Point mutations in a nanobody directed at ribosomal protein bL17

The target is large ribosomal subunit protein bL17 from Syntrophomonas wolfei subsp. wolfei.

Target sequence: MSYRRLGLRSDHRRSVLRNSVTSLLKEEKISTTETRAKEIKRLTEKMITLGKRGDLHARRQAAAYIMSDEVVQKLFSDIAARYEERNGGYTRLVKTGYRKGDGAPMVMIELVE

Starting nanobody, numbered sequentially along the chain: EVQLVESGGGLVQAGGSLRLFCAASGFTYDLLYWAWLRQAPGKRREWVALINSDGETKYAKSVKDRFTISRDNAKNTVSLQMNSLKPEDTAIYFCAKRDFDGDSVKRSWGQGTQVTVSS

In silico complex, binder last:
Amino acid sequence: MSYRRLGLRSDHRRSVLRNSVTSLLKEEKISTTETRAKEIKRLTEKMITLGKRGDLHARRQAAAYIMSDEVVQKLFSDIAARYEERNGGYTRLVKTGYRKGDGAPMVMIELVE
Amino acid sequence: EVQLVESGGGLVQAGGSLRLFCAASGFTYDLLYWAWLRQAPGKRREWVALINSDGETKYAKSVKDRFTISRDNAKNTVSLQMNSLKPEDTAIYFCAKRDFDGDSVKRSWGQGTQVTVSS
């Protein structure tokens, strides 16, 4: 019981994070809860670092995580190009208020210009 | 292996236009993107524009709607049309080409061409 619940919750959490990172790279701006935002930021910046490396190993790592081949292509041929001369700090968080219903604090994550 | 040569830089008055060109020679790899970057005195080199293998273009906010990047695959060239130039556009402009050889990214840089915009 407990083991199955933890495993299912872990798989669900991983899926939510992968979807969010994929969406952020695709749309360059997403809204999420503050709780998730730090991890999405970390993972997205890891993906951008892979894009800047650009080699076959980095492409395979990014493709294993990102849920869309189109977004992987965008990462390596577009997004990474913008940050070639920057070391870190590729995303920022902006507080946007609270979600109706449960009052969860909300943020917007966006790719830095 | 891949060599890039920029041209078209010079002195121009504010409000004027220039067109930069960059030609690649040497081995041909699978194009990832062409980019233009610039370095103003005392500042870091910064990204200006890119055009990728699908022909999609992106621009830095400071130059959007004033600059246009384009390429000619047959001639292996990229150009940057710069309109409505401002003194803050003064910089050395670098052409960059990024290619994929099936294993790694090949990174090529031009020597840079000076653009000076007087007020």
């Amino acid at each position: 019981m407990s083991y199955r619940r933890l495993g299912l919750r872990s798989d669900h959490r991983r899926s939510v994070l992968r979807n969010s990172v994929t969406s952020l790279l695709k749309e360059e701006k997403i809204s999420t809860t503050e709780t998730r935002a730090k991890e999405i930021k970390r993972l997205t910046e890891k993906m951008i670092t892979l894009g800047k490396r650009g080699d076959l190993h980095a492409r395979r790592q990014a493709a294993a995580y990102i849920m869309s081949d189109e977004v992987v292509q965008k990462l390596f041929s577009d997004i990474a190009a913008r940050y070639e001369e920057r070391n870190g700090g590729y995303t920022r968080l902006v507080k946007t208020g609270y979600r109706k219903g449960d009052g969860a604090p909300m943020v917007m994550i966006e790719l830095v210009e | 292996e891949v060599q890039l040569v920029e041209s078209g830089g010079g002195l121009v008055q504010a409000g004027g236009s220039l067109r930069l060109f960059c030609a690649a020679s040497g081995f041909t790899y699978d194009l990832l993107y062409w980019a233009w970057l610039r370095q103003a005195p005392g500042k870091r080199r910064e990204w200006v524009a890119l055009i990728n293998s699908d022909g999609e273009t992106k621009y830095a906010k400071s130059v959007k709607d004033r600059f246009t990047i384009s390429r000619d695959n047959a001639k292996n060239t990229v150009s940057l049309q710069m309109n409505s130039l401002k003194p803050e556009d003064t910089a050395i402009y670098f052409c960059a080409k990024r290619d994929f050889d099936g294993d790694s990214v090949k990174r090529s840089w031009g020597q840079g061409t000076q653009v000076t915009v007087s007020s």

All structures and binding changes described here are computational predictions rather than experimental observations.

The first candidate, L50N+K58R, is predicted to bind better than the starting nanobody and becomes the incumbent. In CDR2, L50 only grazes the target, whereas N50 rests against target A81. R58 keeps the lysine's contact with target D78, adds a salt bridge to target E28 and lies against target R82 despite their like charges. Elsewhere, binder Y33 gains a hydrogen bond to target E84, binder F100 reaches target L56, and binder R107 loses its salt bridge to E84. Neither mutation can be credited alone.

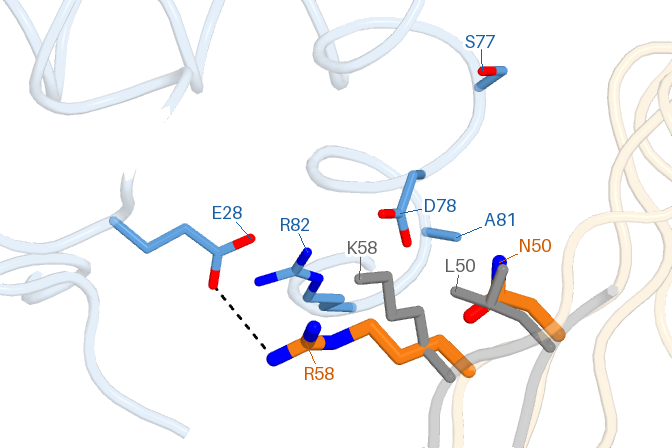
L50N+K58R near target E28, S77, D78, A81 and R82, with old side chains in gray, new ones in orange and target residues in blue. These views use one predicted model apiece and draw its polar contacts as dashes; the description keeps to bonds found in a majority of the models.

R107G is predicted to diminish binding sharply. This CDR3 arginine hydrogen-bonds to the backbone of target K52 and R53, and glycine makes no lasting contact. Binder F100 also loses target D55 and L56, suggesting that the long side chain helps hold the loop against the target.

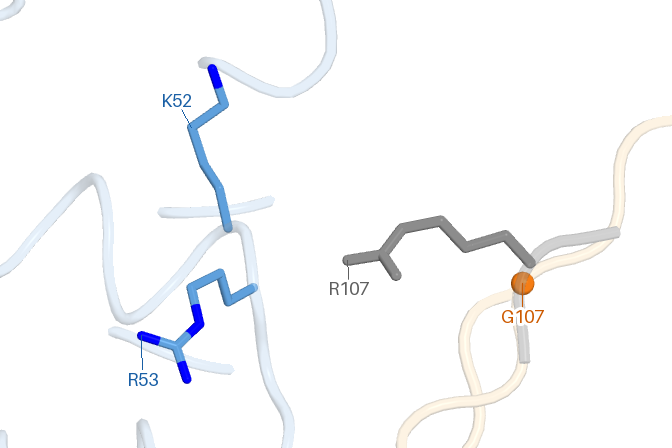
R107G beside target K52 and R53.

With Y33T, predicted affinity is essentially unchanged, and the incumbent stays. The CDR1 tyrosine covers target S77, A81 and E84, while threonine touches only S77. New hydrogen bonds, from binder N50 to target D78 and from binder R98 to the backbone of target G51, may offset the loss of the ring.

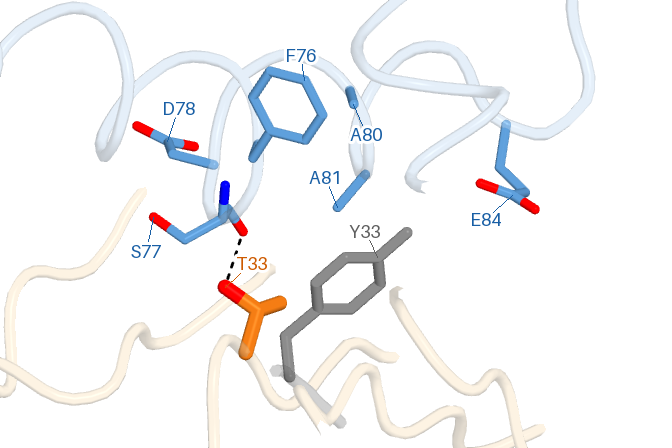
Y33T with target F76, S77, D78, A80, A81 and E84.

The modelled interface deteriorates severely with Y33G+N52M. The pair removes both the tyrosine ring and the amide of binder N52, which hydrogen-bonds to target S77. The candidate cannot be placed reliably on the target, so its contacts are unknown, and either mutation could be responsible.

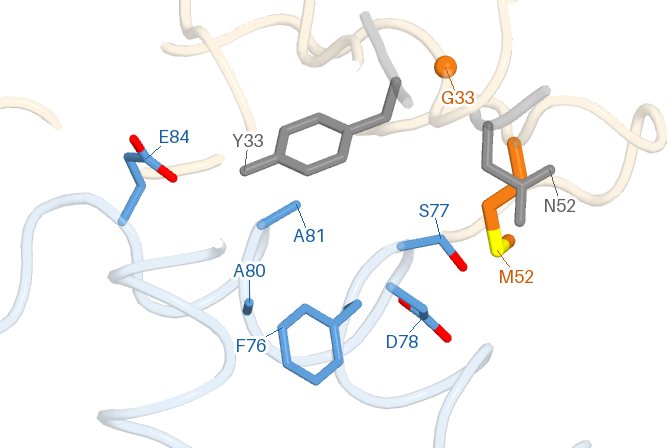
Y33G+N52M with target F76, S77, D78, A80, A81 and E84.

R58T+R107K is predicted to bind about as well as the incumbent and is not retained. T58 gives up the salt bridge to target E28 but hydrogen-bonds to target D78. K107 exchanges the bonds to the target backbone at K52 and R53 for a salt bridge with target E84. These polar gains and losses may roughly cancel.

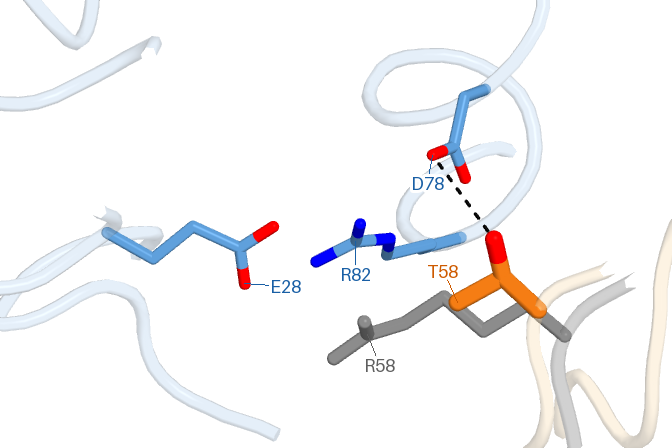
R58T near target E28, D78 and R82.

Predicted affinity falls steeply with Y33R. No dependable binding geometry emerges to show what replaces the tyrosine's contacts with target S77, A81 and E84. Although E84 offers an opposite charge, a long, flexible cation may fit poorly against this helix face.

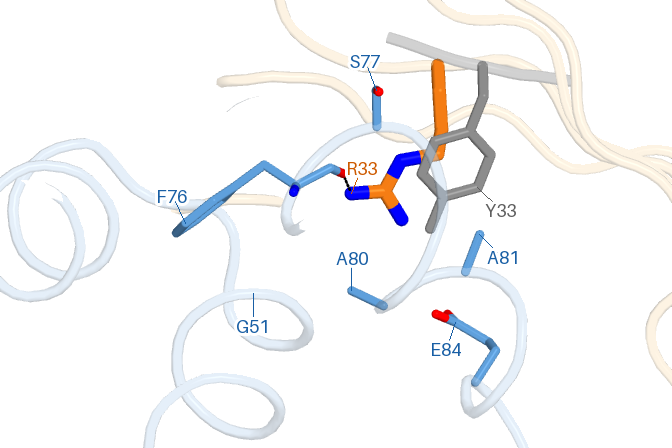
Y33R with target G51, F76, S77, A80, A81 and E84.

The L32K candidate is predicted to bind worse. The CDR1 leucine brushes target R59 and S77, while lysine finds no stable partner. The nanobody shifts, and despite some new contacts, its Y33 loses the hydrogen bond to target E84 and its N50 leaves target A81. A positive charge near target R59 may be unfavorable.

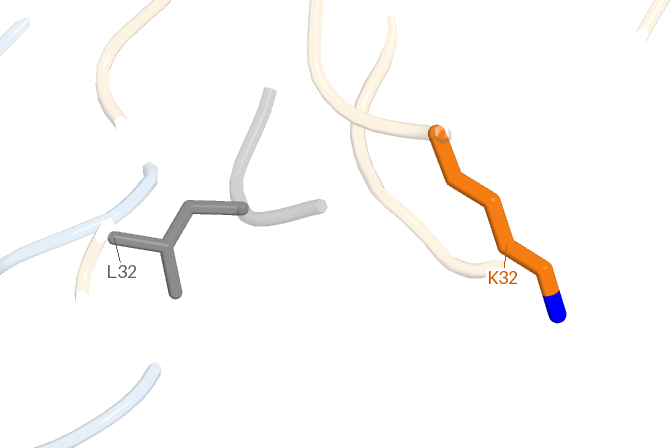
L32K, with the earlier binder superimposed on the new pose and no target residue near enough to draw.

L32I is predicted to boost binding and is carried into the incumbent. Isoleucine settles against target S77, which leucine scarcely reaches, and binder N50 gains a hydrogen bond to target D78. Branching closer to the backbone plausibly gives a snugger fit while keeping the position nonpolar.

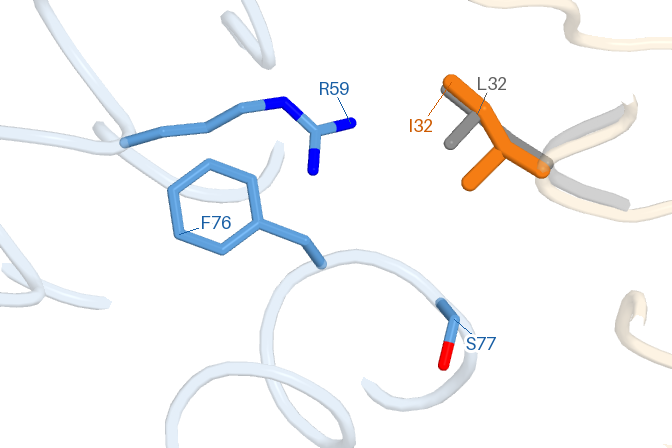
L32I beside target R59, F76 and S77.

Predicted affinity decreases with S53N+D54R. Both original CDR2 residues skim target Q73, and neither replacement holds a contact. Binder L37 loses target E85, and the hydrogen bond from binder N50 to target D78 disappears. The local contacts do not explain these more distant losses.

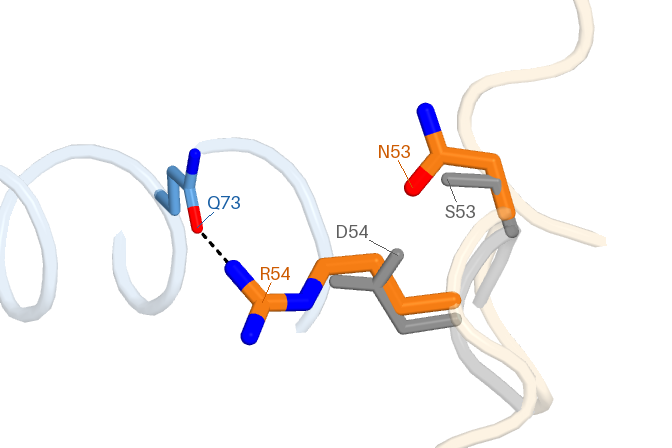
S53N+D54R near target Q73.

Y33E+D103E is predicted to bind far worse. In the incumbent, Y33 lies on target S77 and A81, and D103 shares a backbone-to-backbone hydrogen bond with target L56. The candidate's placement is too uncertain to assign contacts. A carboxylate near target D78 and E84 could be repelled, but the two mutations are not separated.

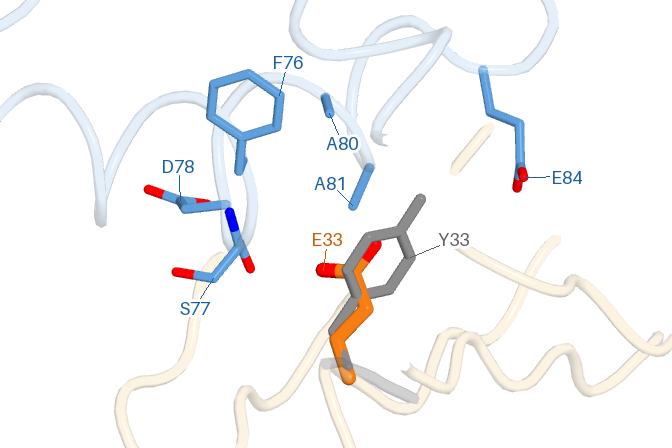
Y33E, overlaid on the earlier design's pose, with target F76, S77, D78, A80, A81 and E84.

With F100E+V105Y, the modelled interface deteriorates. In CDR3, F100 lies across target D55, L56 and R59, and glutamate keeps none of these contacts. Y105 extends the valine's contact with target G54 to R53 and D55, but the backbone bond between binder D103 and target L56 is lost. The added tyrosine surface apparently does not make up for these losses.

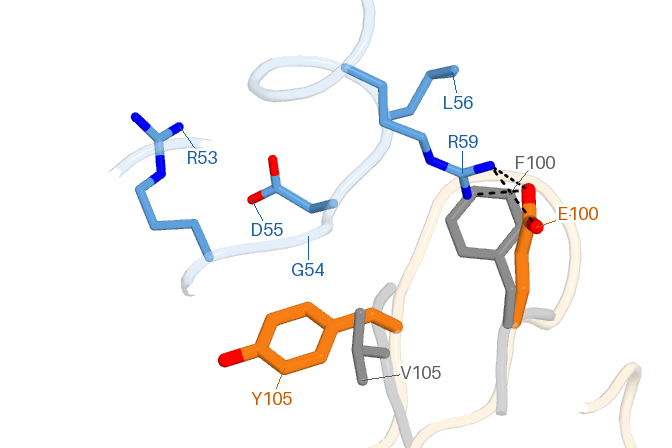
F100E+V105Y with target R53, G54, D55, L56 and R59.

F100N+R107W brings a large fall in predicted affinity. It removes both the ring that meets target D55, L56 and R59 and the guanidinium group that bonds to the backbone of target K52 and R53. No trustworthy pose results. The outcome is consistent with R107G, although neither mutation is isolated here.

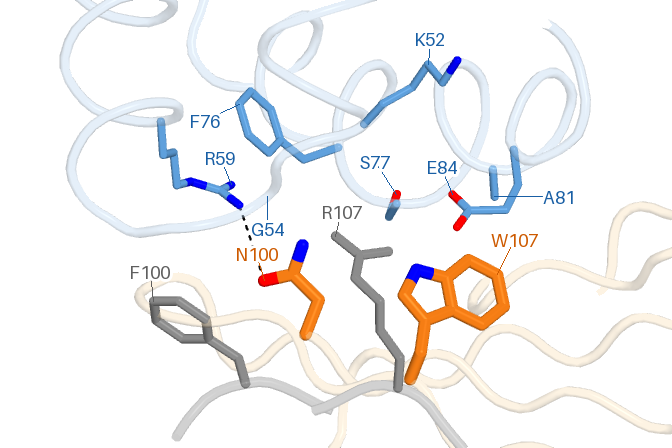
F100N+R107W with target K52, G54, R59, F76, S77, A81 and E84.

Y33M is predicted to diminish binding greatly. The ring over target S77 and A81 is gone, and the bound arrangement becomes uncertain. Hydrophobicity alone seems insufficient. Since the smaller threonine is tolerated, shape or flexibility may matter more than lost bulk.

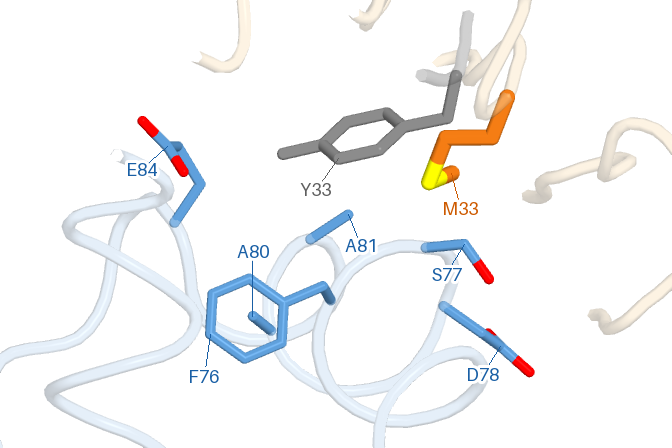
Y33M with target F76, S77, D78, A80, A81 and E84.

Predicted affinity rises with Y33W, which joins the incumbent. Tryptophan keeps the contacts with target S77 and A81 and reaches target E84, which tyrosine no longer contacts in the I32 background. In the binder framework, W109 also meets E84, and K61 gains a backbone hydrogen bond to target E113. The broad, rigid indole probably covers the helix face more fully.

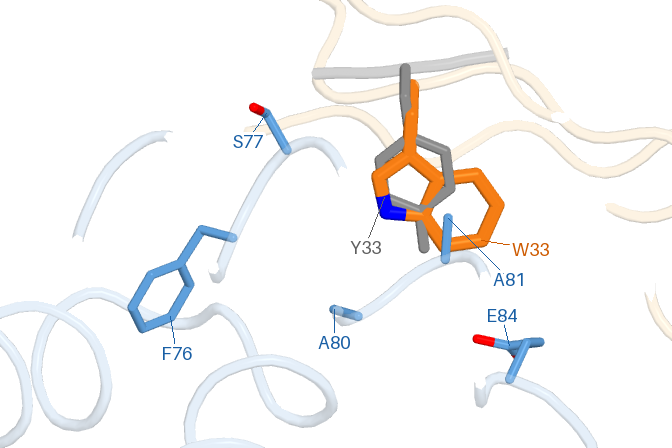
Y33W with target F76, S77, A80, A81 and E84.

D54Y leaves predicted affinity about level and is not adopted. Tyrosine rests on target Q73 and hydrogen-bonds to it, where aspartate makes only glancing contact. Binder R58 gains a salt bridge to target D78 but also approaches the like-charged target K74. Extra contacts at this apparently peripheral position may be worth little.

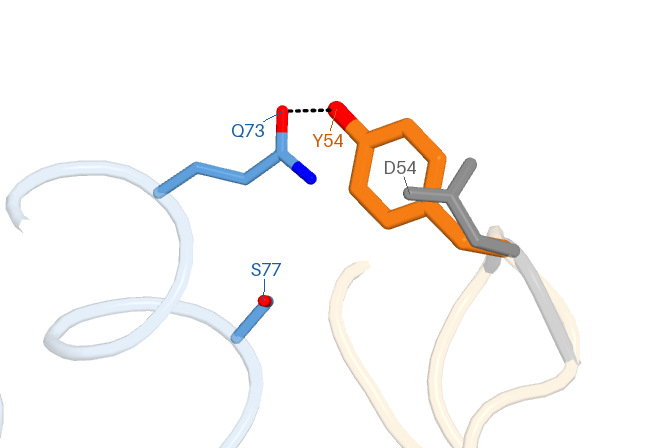
D54Y beside target Q73 and S77.

For W33Y+D54N, predicted binding hardly changes, and the incumbent stands. Binder Y33 keeps target S77 and A81, but both this position and binder W109 lose target E84. N54, like the aspartate, only grazes target Q73. Given the earlier gain from Y33W, either tryptophan's advantage is modest or D54N compensates in a way the contacts do not reveal.

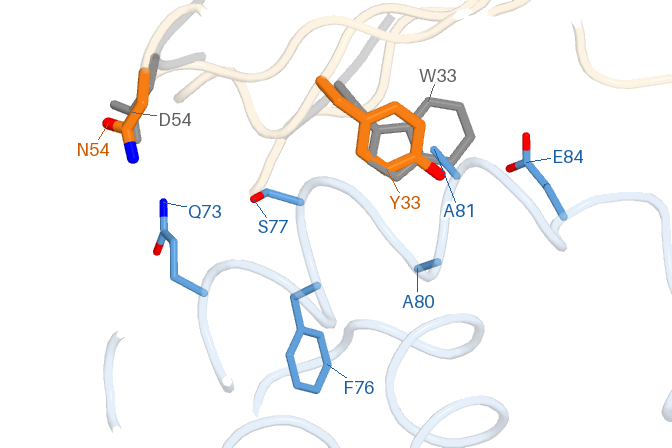
W33Y+D54N with target Q73, F76, S77, A80, A81 and E84.

The best design overall carries L32I+Y33W+L50N+K58R. It is predicted to bind far better than the starting nanobody, and its interface is modelled with confidence.

Final sequence: EVQLVESGGGLVQAGGSLRLFCAASGFTYDLIWWAWLRQAPGKRREWVANINSDGETRYAKSVKDRFTISRDNAKNTVSLQMNSLKPEDTAIYFCAKRDFDGDSVKRSWGQGTQVTVSS

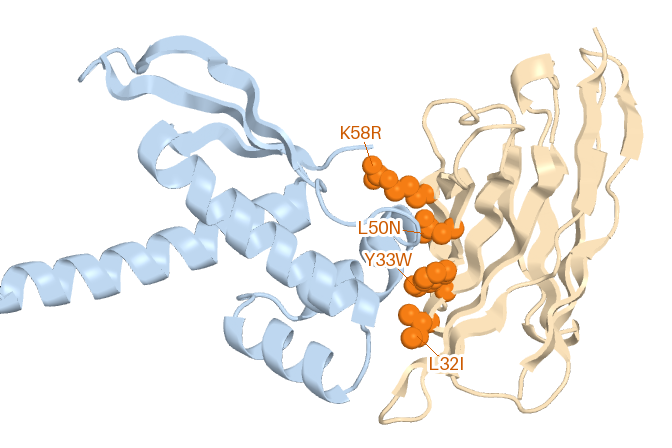
The final complex, with the target in pale blue, the binder in pale orange and the side chains that differ from the start as orange spheres.

The predictions favor a binder that covers the target surface at S77, A81 and E84, with isoleucine at binder position 32 and an aromatic ring, preferably tryptophan, at 33, where threonine is also tolerated. Polar CDR2 residues complete this patch: binder N50, N52 and R58 pair with target D78, S77 and E28, respectively. The framework contributes too, with binder L37, R45 and W109 around target E85, W47 on target R82 and K61 at target E113.

In CDR3, the predictions favor keeping the F100 ring against target D55, L56 and R59, the D103 backbone bond to target L56, and the R98 salt bridge to target E84. Binder position 107 appears to need a long, basic side chain, either arginine or, at least alongside R58T, lysine. The single mutations to avoid are R107G, L32K, Y33R and Y33M. Glycine or glutamate at binder position 33, polar replacements for F100, tryptophan at 107 and arginine at 54 also look unfavorable, though that evidence comes only from paired mutations.